Engineer: What is the target, and where is the site?

Analyst: It is an Immunity protein 35 domain-containing protein from Oxalobacteraceae, possibly just one domain. The site spans its N-terminal loop and helix, an acidic stretch farther along, and nearby residues. All structures and outcomes here are computed, not measured.

Engineer: The target sequence is: MSPINDSSALKLAEAKVRELGAACGDEFEIFGEETQEIEQGWVFFYNSADYVRTRNPLSALAGNGPLLVLRDGRIAVLSTSVSWQEAVIQVPHAETGWVA

The starting antibody Fv is: VH: EVQLVESGGGLVQPGGSLRLSCAASGFTFSSHSIHWVRKAPGKGLEWVARILPSSGYTRYADSVKGRFTISADTSKNTAYLQMNSLRAEDTAVYYCSRIDYGLRMTLAYWGQGTLVTVSS VL: DIQMTQSPSSLSASVGDRVTITCRASQDIDDDLAWYQEKPGKAPKLLIYSATSLQSGVPSRFSGSRSGTDFTLTISSLQPEDFATYYCQQTNDFLDTFGQGTKVEIK

Here is the predicted structure of the unmutated complex.
Amino acid sequence: MSPINDSSALKLAEAKVRELGAACGDEFEIFGEETQEIEQGWVFFYNSADYVRTRNPLSALAGNGPLLVLRDGRIAVLSTSVSWQEAVIQVPHAETGWVA
Amino acid sequence: EVQLVESGGGLVQPGGSLRLSCAASGFTFSSHSIHWVRKAPGKGLEWVARILPSSGYTRYADSVKGRFTISADTSKNTAYLQMNSLRAEDTAVYYCSRIDYGLRMTLAYWGQGTLVTVSS
Amino acid sequence: DIQMTQSPSSLSASVGDRVTITCRASQDIDDDLAWYQEKPGKAPKLLIYSATSLQSGVPSRFSGSRSGTDFTLTISSLQPEDFATYYCQQTNDFLDTFGQGTKVEIK
Repeated sequence: MSPINDSSALKLAEAKVRELGAACGDEFEIFGEETQEIEQGWVFFYNSADYVRTRNPLSALAGNGPLLVLRDGRIAVLSTSVSWQEAVIQVPHAETGWVA
Repeated sequence: EVQLVESGGGLVQPGGSLRLSCAASGFTFSSHSIHWVRKAPGKGLEWVARILPSSGYTRYADSVKGRFTISADTSKNTAYLQMNSLRAEDTAVYYCSRIDYGLRMTLAYWGQGTLVTVSS
Repeated sequence: DIQMTQSPSSLSASVGDRVTITCRASQDIDDDLAWYQEKPGKAPKLLIYSATSLQSGVPSRFSGSRSGTDFTLTISSLQPEDFATYYCQQTNDFLDTFGQGTKVEIK
């Protein structure tokens, strides 16, 4: 299968972010401007829709690890305990294109 | 300010080769994919290739796969398009472009273009 | 592959006219559509992204709309500097796909 493109990666990340928000009864949104493209794919950052829109610190989420979308379309939620650069290395199969 | 400047275009015979350059400034070159898009006379825009400079990850349109090679030199903030086995249908203005991740991955930044003419 | 069908291929209009250009996608592409303006000897310029969002610095006479898989670029009052070719582009799938273009000529 061909690798996915940037827009497809964004859509997958948005779907995951929507799922995470729904699980909490909240609306989450991707900080599009914070997105990082790396060899393995894309790292997307998200927060509550209110925080993304207003930067009100009372709306900021805790424990909202960024999402790694691999070029084959698989998604991992990255740990917040380290930098995202370190977290990407720690994801099983990130270098091989698989994540859980 | 983001700037992209293409160079290296010119007249070449069918079967010949050219290398185009895209000099980039105003952003972190290594972490942003650079794209080539071309416009042939009397036709629309056609995406050609992309590269992520930090990794060398590339993709090509089927129309150029095997003939064109995109590359990048992060020490010079410059991407290149090596065009081999050129055909008349490769005649076009070639633009380099960069996506804006905050504008839903659209090609928001473009250079002025460089003309490639493939003619006997 | 997603096919973008852009119409008309060309049109002539007078300064002050309302101009409408349409793109139809061969399948659902959500709002993943951008509009570009191209003038001879100059690079394409992004006008609209996400179907309806106006890029910074683009005059408000430009607007985009969507109805299902039909997308429309409207220039509410054509100005002399709007004489150009316009392209839609979808970014929903594996490759960026551009429409064939619409050349807007001033009568």

How do we name residues?

Analyst: H: and L: mark the binder's heavy and light chains, each numbered sequentially. Target residues have no prefix. Each mutant is built on and compared with the reference, the best design so far.

Engineer: Rate H:Ser31 to Leu with H:Leu52 to Ile as a modification to binding.

Analyst: Very harmful, most likely. In the reference, H:Ser31 in CDR-H1 grazes Glu37, and H:Leu52 in CDR-H2 rests against Glu37 and Ile38. The mutant has no reliable placement. Added bulk or altered branching may crowd this stretch, but neither mutation is isolated.

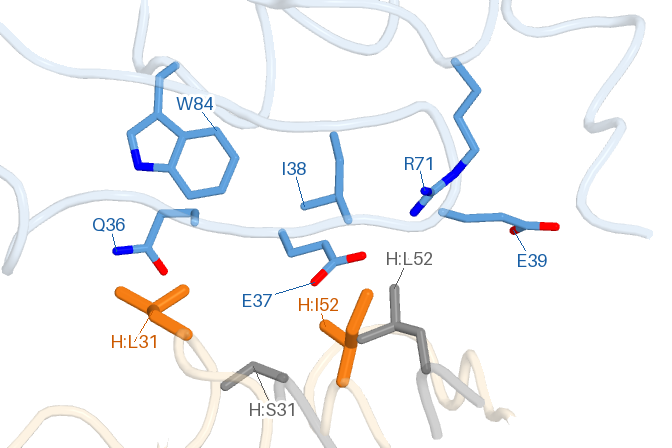
H:Leu52 to Ile and H:Ser31 to Leu near Gln36, Glu37 and Ile38, with old side chains gray, new ones orange and target residues blue. In every panel, a dashed line is a polar contact in that particular model; the text counts only contacts that most of the models share.

Engineer: With H:Tyr101 to Arg, H:Arg104 to Asn and L:Leu95 to Asn, would binding suffer?

Analyst: Yes, it is predicted to suffer badly. In CDR-H3, H:Tyr101 lies against Thr35 and Glu37, hydrogen-bonding to the latter, while H:Arg104 touches Leu10 and forms a salt bridge with Glu14. L:Leu95 has no consistent contact. The mutant's pose is uncertain, though losing the ring and the bridge could explain the drop.

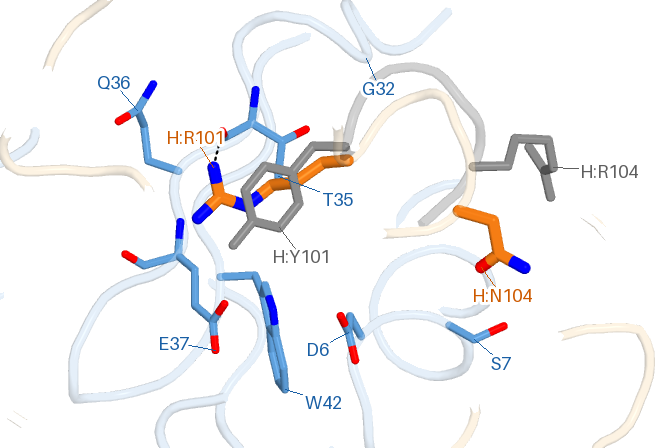
H:Tyr101 to Arg and H:Arg104 to Asn, with Asp6, Thr35 and Glu37.

Engineer: What's the binding outcome of H:Arg50 to Lys, H:Ser55 to Thr and H:Arg59 to Tyr?

Analyst: No meaningful shift is predicted. In CDR-H2, H:Arg50's salt bridges to Asp6 and Glu37 disappear, as does H:Arg59's contact with Pro3, while H:Thr55 still meets Glu39. Contacts with Ile38 and Phe44 fade, along with H:Ser33's hydrogen bond to Glu37. New hydrogen bonds from H:Ser31 to Gln36 and the Glu37 backbone may compensate. The reference stays.

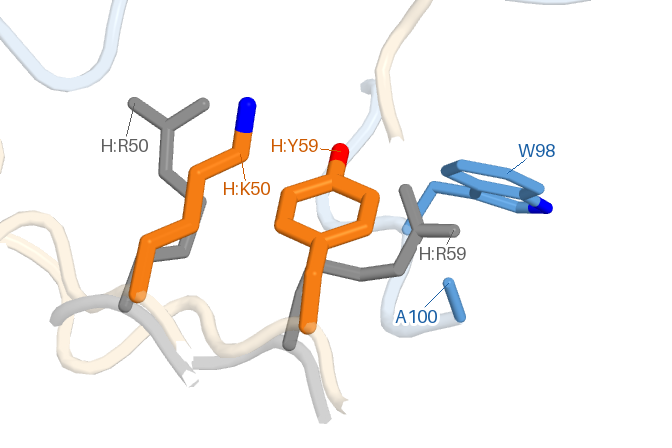
H:Arg59 to Tyr and H:Arg50 to Lys, with Trp98 and Ala100, the old binder overlaid on the new pose.

Engineer: Is H:Arg50 to Tyr alone a gain-of-affinity substitution?

Analyst: No, predicted affinity falls sharply. A neutral ring replaces the arginine that pairs with Asp6 and Glu37, and no dependable pose emerges. The lysine mutant copes without those bridges, so the trouble may be the ring's shape or the missing positive charge.

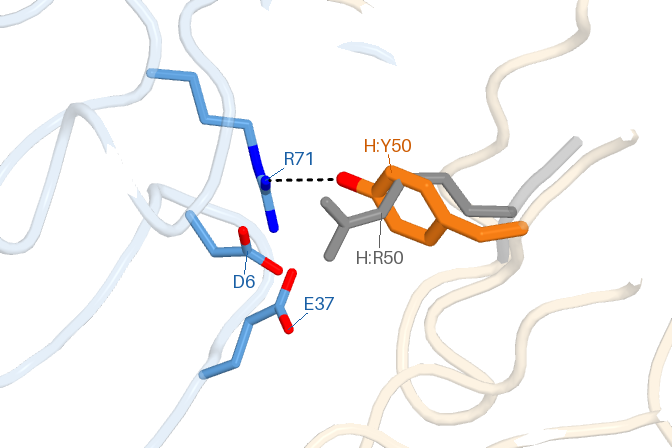
H:Arg50 to Tyr, with Asp6, Glu37 and Arg71.

Engineer: Would H:Tyr101 to Arg, L:Asp93 to Leu and L:Leu95 to Ser hurt how this binder sticks?

Analyst: Yes, they're predicted to hurt. The tyrosine beside Thr35 and Glu37 goes again. In CDR-L3, L:Asp93 bonds to Asn5 through its backbone, which leucine could in principle preserve, and L:Leu95 has no regular partner. With the new pose unresolved, H:Arg101 is only a suspect, common to both mutants that also alter L:Leu95.

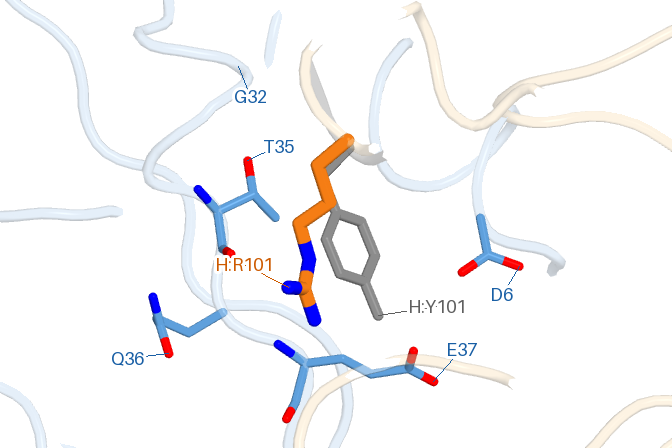
H:Tyr101 to Arg near Thr35 and Glu37, with the mutant overlaid on the earlier design's pose.

Engineer: Rate H:Ser55 to Gly.

Analyst: Beneficial, most likely. The serine sits against Glu39, whereas glycine only brushes it, so added contact is not the explanation. Glycine may relieve crowding or let CDR-H2 turn more comfortably. This mutant becomes the reference.

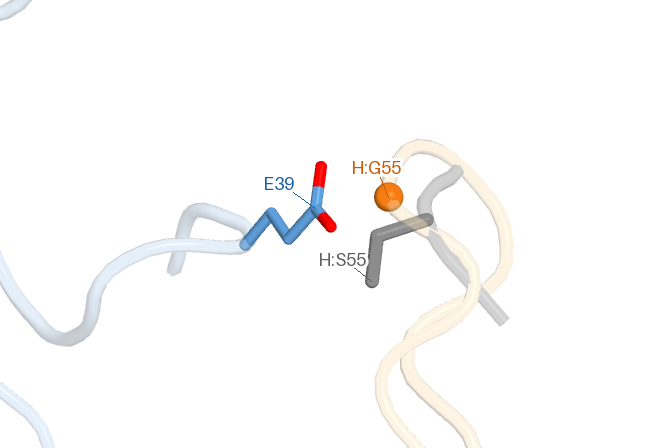
H:Ser55 to Gly beside Glu39.

Engineer: If we made H:Ser54 to Ala and H:Tyr57 to Phe, would binding suffer?

Analyst: No, predicted binding actually improves. H:Ser54 has no lasting contact, and alanine just reaches Glu39. H:Tyr57 leans on Arg71, while phenylalanine also meets Pro3 and Trp98. Dropping the hydroxyl plausibly suits this largely nonpolar patch, although the mutations share the credit. Both enter the reference.

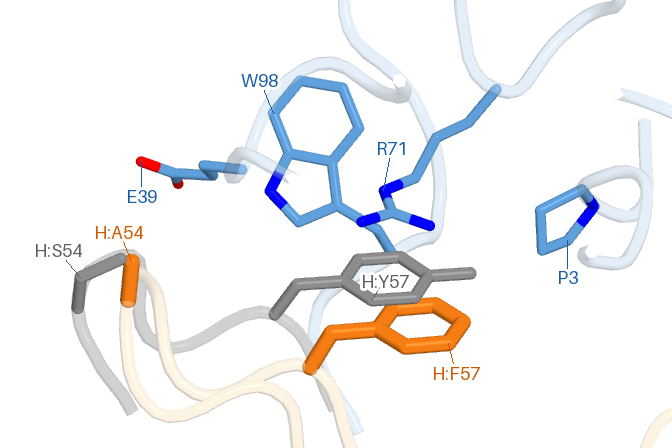
H:Tyr57 to Phe and H:Ser54 to Ala, with Pro3, Glu39, Arg71 and Trp98.

Engineer: What's the outcome of L:Thr91 to Ser, L:Phe94 to Ile and L:Asp96 to Glu?

Analyst: No real shift is expected. In CDR-L3, L:Ser91 keeps the backbone hydrogen bond to Asn5 but loses the one to Ser7. L:Phe94 covers Pro3, Ile4 and Asn5, which isoleucine only skims. L:Asp96 has no stable contact, and the longer glutamate approaches the like-charged Asp6. These contacts don't explain why the mutant holds level. The reference is unchanged.

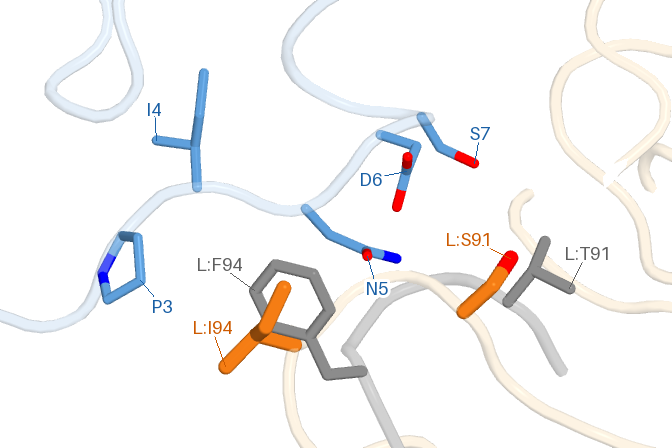
L:Phe94 to Ile and L:Thr91 to Ser along Pro3 through Ser7.

Engineer: Is L:Phe94 to Ile by itself a gain-of-affinity substitution?

Analyst: No, it reduces predicted affinity. Close contact with Pro3, Ile4 and Asn5 again becomes glancing. The smaller side chain probably covers this loop less well, which suggests something in the previous mutant offsets the loss.

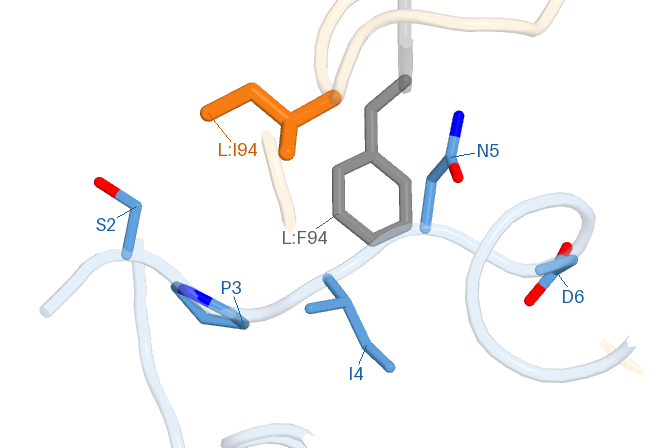
L:Phe94 to Ile beside Pro3, Ile4 and Asn5.

Engineer: Would H:Ser31 to Lys, H:Thr58 to Val and L:Asp93 to Asn hurt?

Analyst: Yes, they're predicted to hurt a lot. In this reference, H:Ser31 hydrogen-bonds to Gln36 and the Glu37 backbone, while lysine hardly reaches either. H:Val58 loses a faint contact with Ala100. L:Asn93 gains a backbone bond to Asn5, but L:Phe94 slips off that residue and H:Arg104 nears the like-charged Lys11. Losing the serine's bonds is a plausible cause, though not isolated.

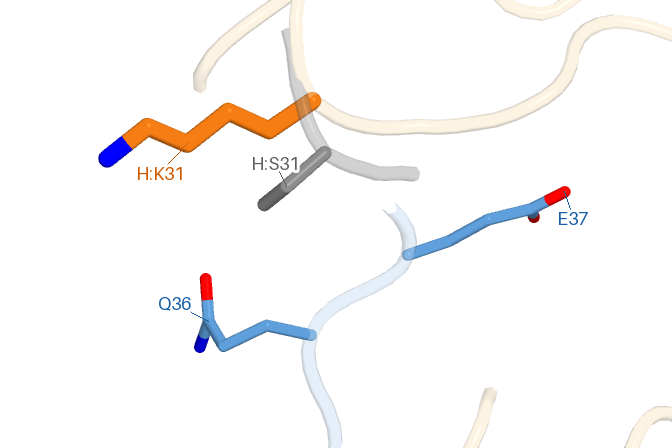
H:Ser31 to Lys beside Gln36 and Glu37.

Engineer: Rate L:Thr91 to Ser together with L:Phe94 to Ile.

Analyst: Harmful, most likely. L:Ser91 keeps both backbone bonds and adds a hydrogen bond to Ser7, and L:Asn92 gains a backbone bond to Asn5. Yet L:Ile94 retains only Asn5, giving up Pro3 and Ile4. The same pair holds level when L:Asp96 to Glu is included, so the glutamate appears to help in that setting.

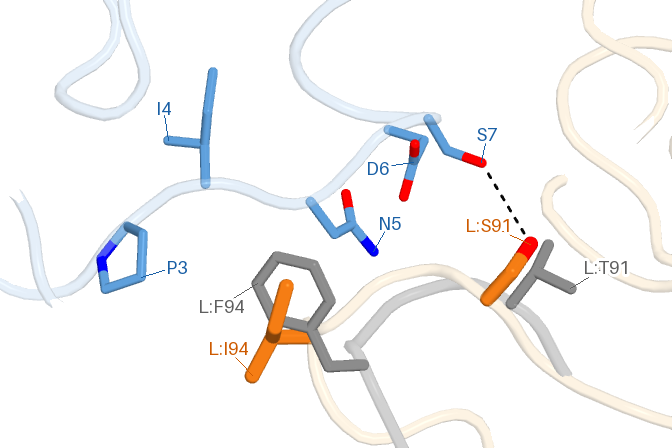
L:Phe94 to Ile and L:Thr91 to Ser, with Pro3, Ile4, Asn5 and Ser7.

Engineer: With H:Ser33 to Gly, H:Tyr101 to His and L:Asp93 to Gln, would binding suffer?

Analyst: Yes, severely, by prediction. H:Ser33 and H:Tyr101 both hydrogen-bond to Glu37 in the reference, while L:Asp93 only grazes Asn5. The mutant cannot be placed with confidence. Glycine has no hydroxyl and histidine is shorter than tyrosine, so the grip around Glu37 may weaken.

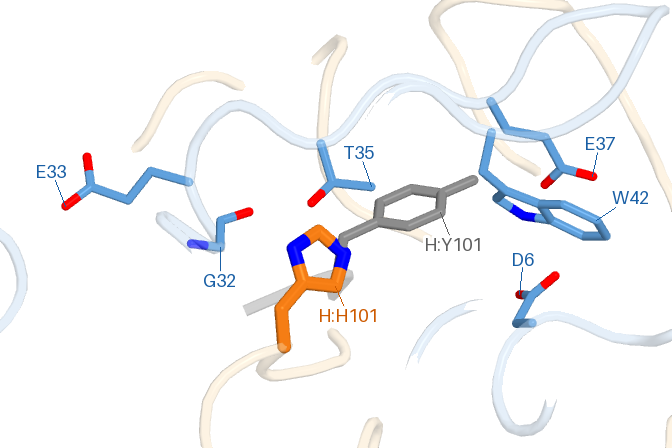
H:Tyr101 to His, with Glu33, Thr35 and Glu37.

Engineer: What's the outcome of H:Ser31 to Gly and H:Phe57 to Ile?

Analyst: A predicted reduction. Glycine keeps the backbone bond to Glu37 but loses the hydrogen bond to Gln36. H:Ile57 still touches Trp98, but trades Pro3 and Arg71 for Glu39. H:Tyr101 also loses its packing against Glu37, while L:Asn92 gains a backbone bond to Asn5. Either the missing hydroxyl or the missing ring could be responsible.

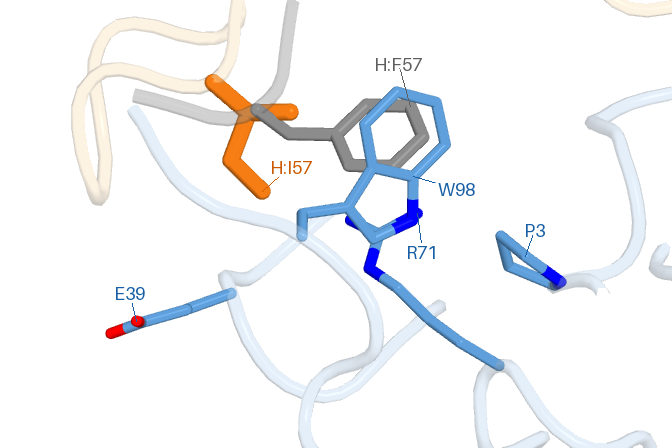
H:Phe57 to Ile among Pro3, Glu39, Arg71 and Trp98.

Engineer: Is H:Gly102 to Lys with L:Phe94 to Ile and L:Asp96 to Glu a gain-of-affinity change?

Analyst: Yes, predicted affinity improves. H:Gly102 only skirts Gly32 and Glu33, whereas lysine settles against Glu33, bringing positive charge to an acidic patch. L:Ile94 holds Pro3 and Asn5, and L:Glu96 now hydrogen-bonds to Asn5 despite being near Asp6. H:Arg50 also bonds to Asn5, H:Ile99 meets Asp6 and H:Met105 reaches Ser7, although H:Tyr101 lets go of Glu37. Since the isoleucine alone is unfavorable, the gain probably depends on its partners. All three enter the reference.

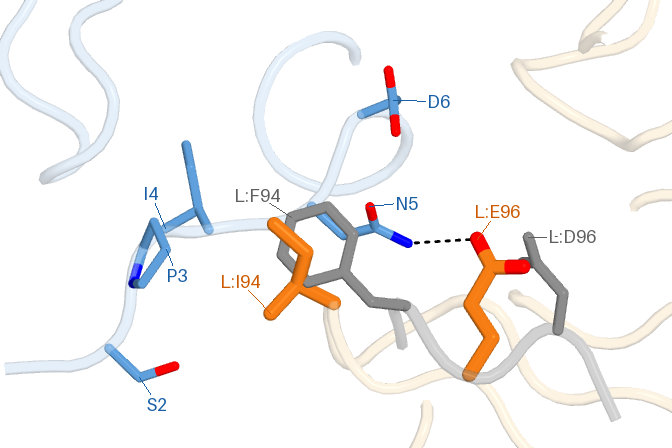
L:Phe94 to Ile and L:Asp96 to Glu along Ser2 through Asp6.

Engineer: Would H:Gly55 to Phe, H:Phe57 to Met and H:Arg104 to Thr hurt?

Analyst: Yes, they're predicted to hurt greatly. They put bulk beside Glu39, remove the ring against Pro3 and Arg71, and replace the arginine that meets Leu10 and Glu14. No trustworthy pose results, and any of them could be at fault.

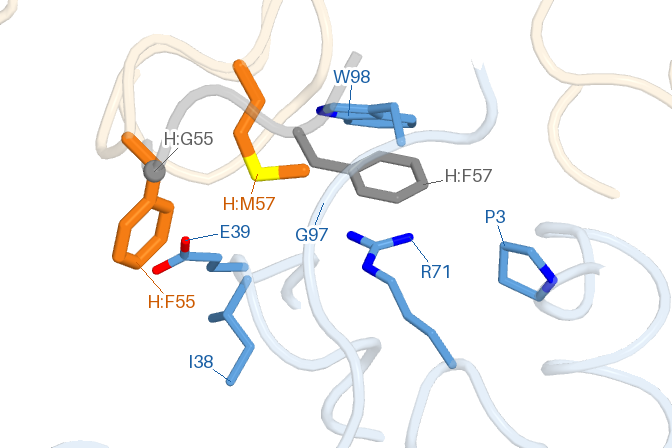
H:Phe57 to Met and H:Gly55 to Phe, with Pro3, Glu39, Arg71 and Trp98.

Engineer: Which design is best overall?

Analyst: The current reference, carrying H:Ala54, H:Gly55, H:Phe57, H:Lys102, L:Ile94 and L:Glu96. It is predicted to bind far better than the start, with a confidently modelled interface.

Its sequence is: VH: EVQLVESGGGLVQPGGSLRLSCAASGFTFSSHSIHWVRKAPGKGLEWVARILPAGGFTRYADSVKGRFTISADTSKNTAYLQMNSLRAEDTAVYYCSRIDYKLRMTLAYWGQGTLVTVSS VL: DIQMTQSPSSLSASVGDRVTITCRASQDIDDDLAWYQEKPGKAPKLLIYSATSLQSGVPSRFSGSRSGTDFTLTISSLQPEDFATYYCQQTNDILETFGQGTKVEIK

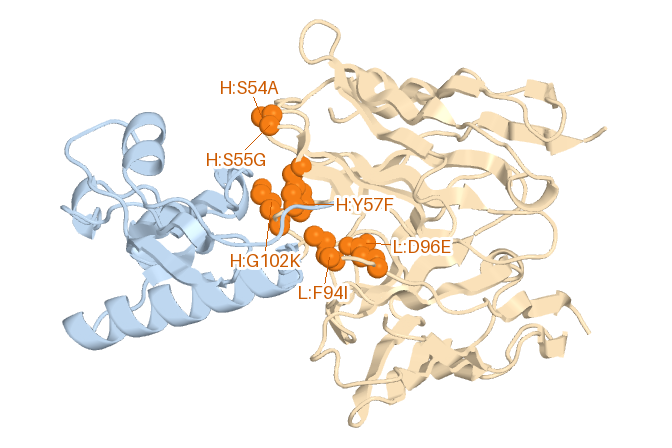
The whole final complex, with the target pale blue, the binder pale orange and side chains that differ from the start as orange spheres.

Engineer: So what does this target want from a binder?

Analyst: The predictions favor positive and hydrogen-bonding groups facing its acidic residues: H:Arg50 at Asp6 and Glu37, H:Arg104 at Glu14, H:Lys102 by Glu33, and small serines at H:31 and H:33 along Gln36 and Glu37. Lys11 takes the opposite charge, from L:Asp30, L:Asp31 and L:Asp32, though these are never varied.

They also favor glycine at H:55 and rings at H:57, against Pro3 and Arg71, and H:101, against Thr35. H:Leu52 covers Ile38, and H:Met105 covers Leu10 and Phe44. CDR-L3 holds Asn5 and Ser7 through backbone bonds and needs a hydrophobic side chain at L:94 over Pro3, either phenylalanine or isoleucine accompanied by L:Glu96.

The clearest things to avoid are tyrosine at H:50 and isoleucine at L:94 on its own. Bulk at H:31 or H:55 and replacing H:Tyr101 or H:Arg104 also look unfavorable, though that evidence comes only from combined mutations.